Designing a minibinder against a bacterial TRX domain protein

The target is a bacterial spermatogenesis-associated protein 20-like TRX domain-containing protein, or possibly one domain of it: MHSFFTNFKQNQLILLVLFLLFSSSPALSQKVSANVSQTIQWHEWSDETFALAREQNKLVLLDIGAQWCQFCKKMEAVTYTDTKVVKIVNENYIAIKADIEVSGDVQLLYGSFGVPGTIILTPDRDELNKRRGYIAPQQMQWHLLGNLQDAPDAVVSSNNQ

The starting binder has 86 residues: MVSERERRILAAVMRSFRKLLPEDAKRELKDPDEFTEEDFEDLLRFLNTDDDAEAERILAKLGVLPEYYEMAKIFLTARGQRYLRQ

Predicted complex (target, then binder):
């Protein structure tokens, strides 16, 4: 009983101190723009999502699945929780998770492709490539990196100038 | 057989792959700036084949070490499909 209450009070004090230190640090303010989530931020298939991808100059990673799909659950639990995969996705992609039995547009475009399905698109919805089946974390890292250009056209033009 | 556009793309794709390798593996890789006509034809064939044995034979010929065959198949196929088939 005493140990439990002591730990609870100590946790509250630690949280308050960490909050104050975080709020007063100028270096953390400079790092706010690199506020990378430790999990993938999943979006729905929508015009707003593709507009976001265009605004941020990112590709679209479409993960198609279904509630009955065991390998989809494995990819969600293993591949899309890998620290390196999460970093690559959040930095370079807007991620869409779609259920082929719920999302009509995705079912129309990819319903016969198979699940799990991994599709890479441009912000204009142009398909760059697609892969059927389970993709392990290391294979996903290579695949996601392979779909990126070394530099955007603007960066390449700057290097040539 | 391989167009000038395709050669530029294939060389760029290989340079990007090379950047991901550790230094000892970079030394084994054939330099894309020194690719022959045969090297470009082989790399284009690699990107179009579903035959794993043929793919790995081509990668070996280009100086890709066996421990990087899977990486090469995944990365080069994704990068090449972006530029050559679309």

The site centres on a target helix bearing Q139, W142, H143, L145, G146 and N147, followed by the loop L148 to D150. Nearby target strands hold L59, L128, N129 and R131. The binder meets this surface mainly through its fifth helix, home to positions 70 to 83.

All structures and outcomes are computed rather than measured, with each effect drawn from comparing predicted interfaces. Every mutant is made from, and judged against, the best design so far, called the parent.

1. Problem: Does F75->L + Q81->L bring about stronger predicted binding than the parent's? Solution: No, predicted binding weakens greatly. In the parent, binder F75 rests on target L145 and G146, while binder Q81 only grazes target L128 and N129. The mutant cannot be placed reliably. Leucine may cover the flat surface at the glycine less well than an aromatic ring, though neither replacement is tested alone.

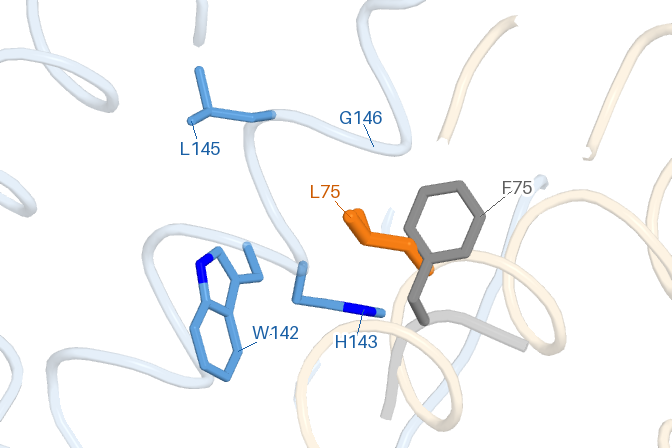
F75->L near target W142, H143, L145 and G146, with the old side chain gray, the new one orange and target residues blue. Here and below, any dashes link polar atoms that lie close in one sampled model; some don't hold up in repeat predictions, and the text doesn't count them.

2. Problem: Is modelled binding stronger or weaker with R82->K? Solution: Much weaker. Binder R82 lies against target L128 and Q149 and hydrogen-bonds to the backbone of target N147. Lysine keeps the charge but yields no dependable complex, suggesting that arginine's reach and flat, donor-rich tip matter here.

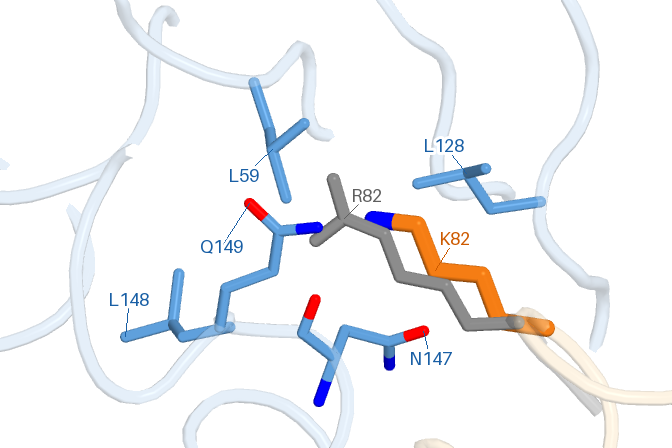
R82->K, laid onto the parent's pose, near target L128, N147 and Q149.

3. Problem: Is the R82->Q mutant predicted to hold the target more tightly? Solution: Seemingly not; its computed grip loosens sharply, and its placement becomes uncertain. Glutamine can donate hydrogen bonds, but it is shorter than arginine and may fail to reach the backbone of target N147.

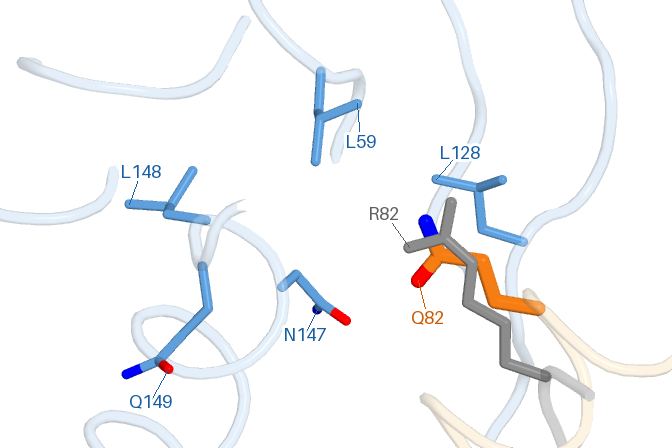
R82->Q near target L59, L128, N147, L148 and Q149.

4. Problem: Does I74->K + F75->I + R82->Q strengthen predicted binding? Solution: No, it weakens greatly. Binder I74 normally nestles among target Q139, W142 and H143, where lysine would probably bury a charge. The mutant also gives up the F75 ring and has no clear binding arrangement. Since R82->Q is very damaging alone, the cost of the other replacements is unknown.

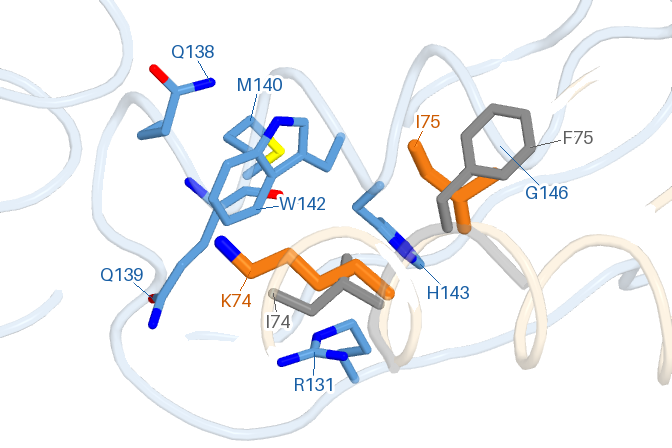
I74->K + F75->I, laid onto the parent's pose, near target Q139, W142, H143 and G146.

5. Problem: Pick the word for modelled binding with F75->E + R82->L: stronger or weaker? Solution: Weaker, by a wide margin. No trustworthy fit emerges. Glutamate brings a charge toward nonpolar target L145, and leucine's side chain cannot hydrogen-bond to target N147; either could be responsible.

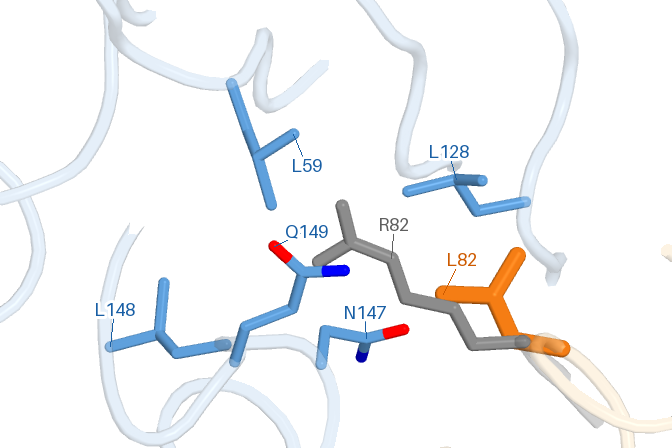
R82->L, laid onto the parent's pose, near target L128, N147 and Q149.

6. Problem: Is S16->V + A78->P + R79->S expected to hold on more tightly? Solution: Seemingly not; the predicted grip is far looser. In the parent, S16 of the first helix hydrogen-bonds to target D150, and A78 sits against target G146. Binder R79 forms a salt bridge with D150 and hydrogen-bonds to the target backbone at L145, G146 and L148. The mutant's position is unresolved. Valine lacks the hydroxyl, serine is short, and proline may distort the helix, so all three are suspects.

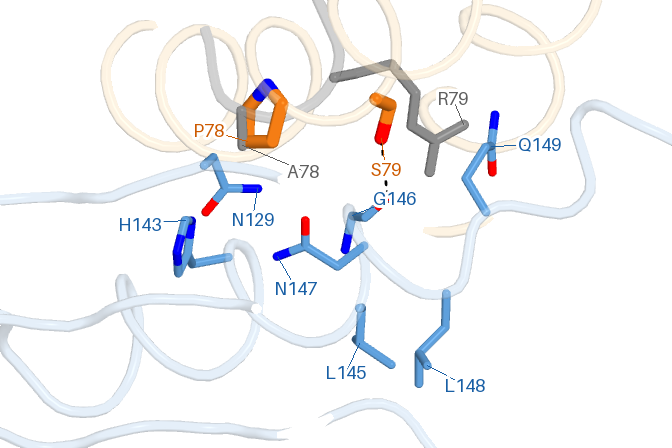
A78->P + R79->S near target L145, G146, N147 and L148.

7. Problem: Does K19->N + E70->D + Q86->R give stronger computed binding? Solution: No, it weakens. Binder K19, in the first helix, and Q86, at the chain's end, make no lasting target contact, whereas E70 hydrogen-bonds to target Q139. The shorter aspartate may miss that partner, but the mutant's placement is too uncertain to tell.

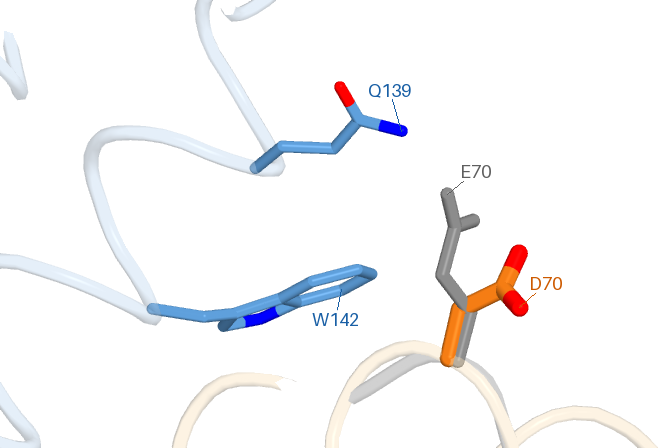
E70->D, laid onto the parent's pose, near target Q139 and W142.

8. Problem: Is predicted binding stronger or weaker with Q81->E + Y83->H? Solution: Much stronger, and this mutant becomes the parent. Where binder Q81 only brushed the strand, E81 leans on target N129, hydrogen-bonds to it and forms a salt bridge with target R131. Binder H83 keeps tyrosine's contact with target Q149 and adds a hydrogen bond to the backbone of target L148. The binder shifts, and R79 loses its bond to target L145. The new polar links plausibly outweigh that loss, although the two replacements cannot be credited separately.

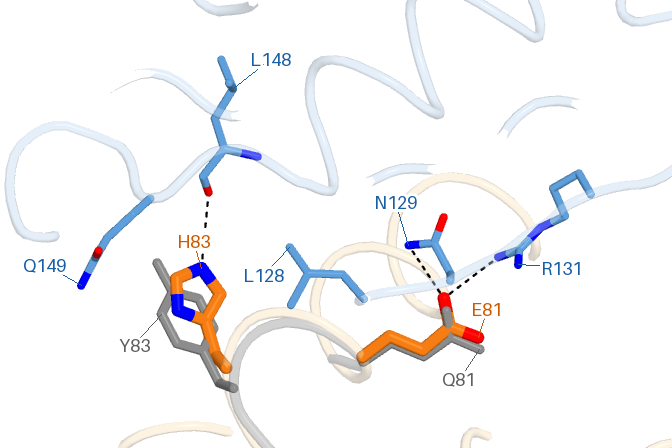
Q81->E + Y83->H, with the old binder laid onto the new pose, near target N129, R131, L148 and Q149.

9. Problem: Does D33->P + I74->E + R79->M tighten the modelled hold? Solution: Seemingly not; it loosens greatly, leaving no reliable complex. Binder loop residue D33 has no regular target partner. The likelier causes are a charge replacing I74 against target W142, and methionine's inability to keep R79's salt bridge with target D150.

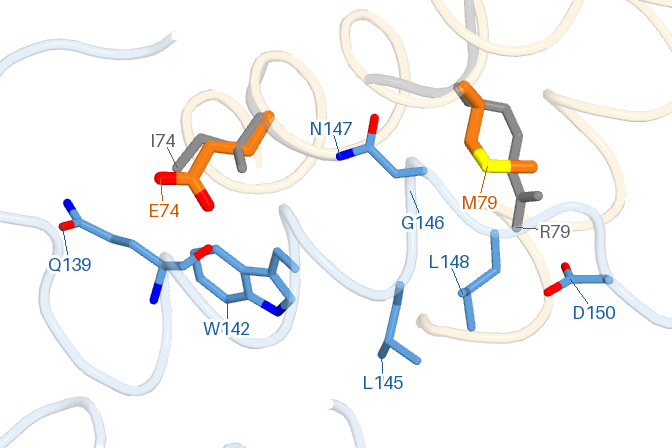
I74->E + R79->M, laid onto the parent's pose, near target Q139, W142, G146 and D150.

10. Problem: Does A78->V bring about stronger predicted binding? Solution: No, it weakens greatly. Valine keeps alanine's contact with target G146 and also touches target N147, but the binder moves. Its R79 regains the bond to target L145, while E81 loses both the hydrogen bond to target N129 and the salt bridge with target R131. The extra bulk apparently levers the helix away from more valuable contacts.

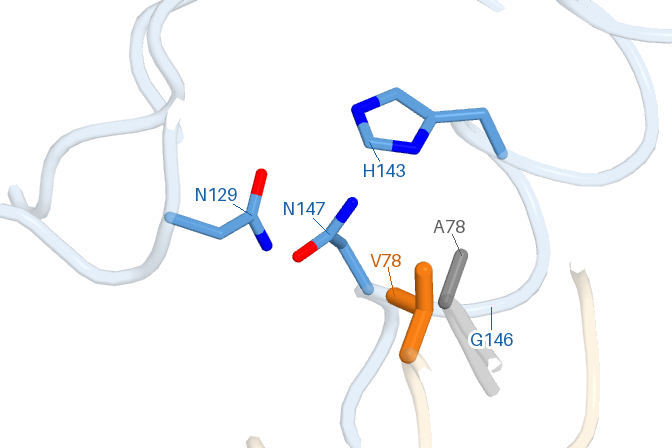
A78->V near target N129, H143, G146 and N147.

11. Problem: Which word fits computed binding with D33->E + H83->F + Q86->R: stronger or weaker? Solution: Stronger, making this the parent. Binder F83 still lies on target Q149 but gives up histidine's hydrogen bond to target L148. The binder resettles, bringing R82 against target L59. Binder positions 33 and 86 have no persistent contacts before or after, so better nonpolar packing is a reasonable explanation, though no replacement is isolated.

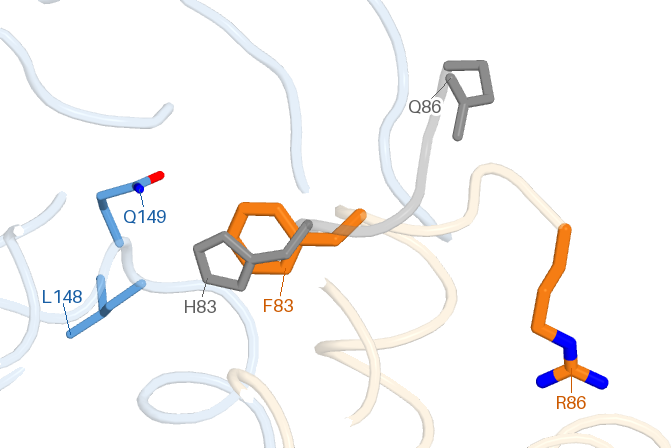
H83->F + Q86->R, shown with target L148 and Q149.

12. Problem: Is K19->L + E70->D + A78->D predicted to grip more tightly? Solution: Seemingly not; the modelled grip is far looser, with no convincing placement. Aspartate would add bulk and charge where binder A78 meets target G146, a spot where valine already fares badly. Shortening binder E70, which contacts target Q139 and W142, may also contribute.

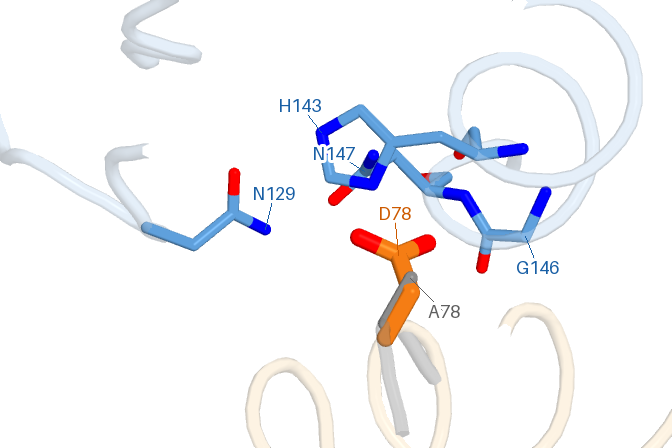
A78->D, laid onto the parent's pose, near target N129, H143, G146 and N147.

13. Problem: Does R79->K give stronger predicted binding than the parent's? Solution: Yes, stronger binding is predicted, and the mutant becomes the parent. Lysine keeps the salt bridge with target D150, the hydrogen bond to the backbone of target L148 and the packing against target G146, to which it now bonds backbone to backbone. The binder shifts, and its S16 regains a hydrogen bond to D150. The slimmer cation may let the binder seat better against this loop.

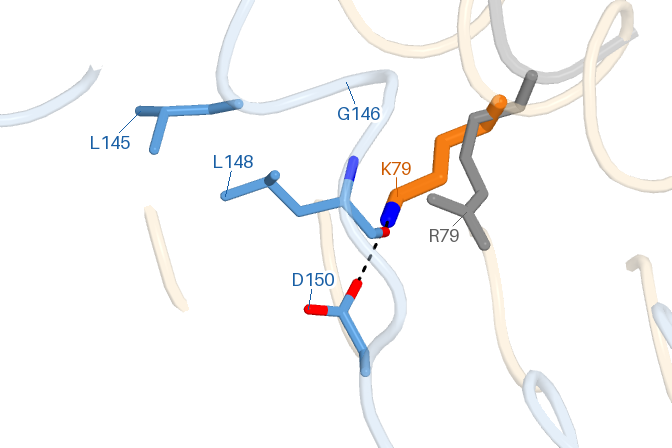
R79->K near target L145, G146, L148 and D150.

14. Problem: Is modelled binding stronger or weaker with A78->K? Solution: Much weaker. The mutant finds no well-defined fit. Target G146 has no side chain, so the binder's helix can approach closely, probably leaving room for alanine's methyl group and little more.

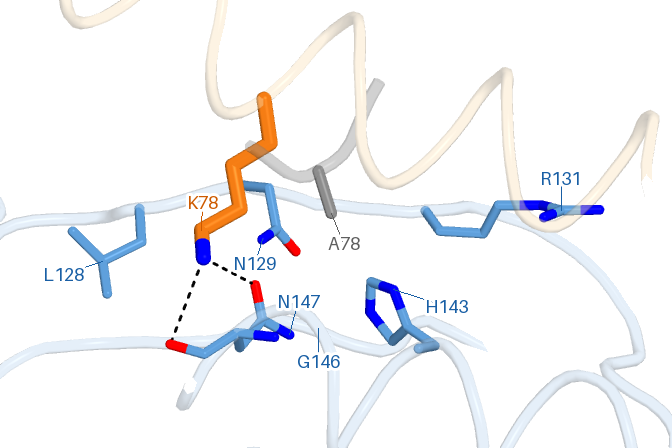
A78->K near target N129, R131, H143, G146 and N147.

15. Problem: Is K79->E + E81->D + R85->K expected to hold the target more tightly? Solution: Seemingly not; the predicted grip loosens sharply, and the binder's position is in doubt. Glutamate at binder position 79 would likely repel target D150, and the shorter D81 may fall short of target N129 and R131. Binder loop residue R85 has no stable contact to lose. The individual effects remain unseparated.

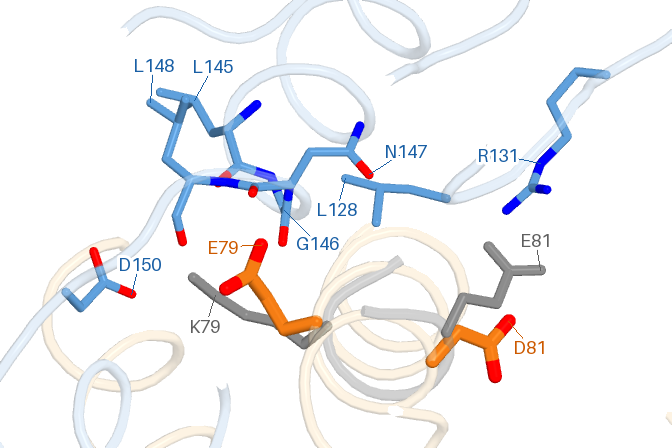
K79->E + E81->D, laid onto the parent's pose, near target R131, G146, L148 and D150.

The best design is mutant 13, predicted to bind far better than the start, with a confidently modelled interface. It carries D33->E + R79->K + Q81->E + Y83->F + Q86->R and has this sequence: MVSERERRILAAVMRSFRKLLPEDAKRELKDPEEFTEEDFEDLLRFLNTDDDAEAERILAKLGVLPEYYEMAKIFLTAKGERFLRR

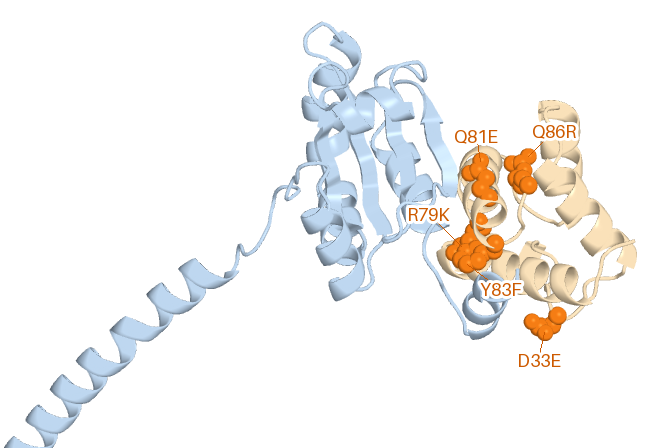
The final complex, with the target pale blue, the binder pale orange and side chains that differ from the start as orange spheres.

The predictions favor a binder helix with a nonpolar centre: M71 and I74 against target W142, F75 over target L145 and G146, and a small alanine at 78 against G146. Polar partners surround it. Binder E70 meets target Q139, E81 pairs with target N129 and R131, and a cation at 79, preferably lysine, joins S16 at target D150. Binder R15 adds a salt bridge to target D153. Position 82 favors arginine, lying on target L59 and L128 while bonding to the backbone of target N147, and an aromatic ring at 83 covers target L148 and Q149.

The clearest things to avoid, each shown by single replacements, are enlarging binder A78 and exchanging R82, even for lysine. Combined replacements also argue, less directly, against charges at 74 or 75, losing the ring at 75, a neutral or acidic residue at 79, and shorter acids at 70 or 81.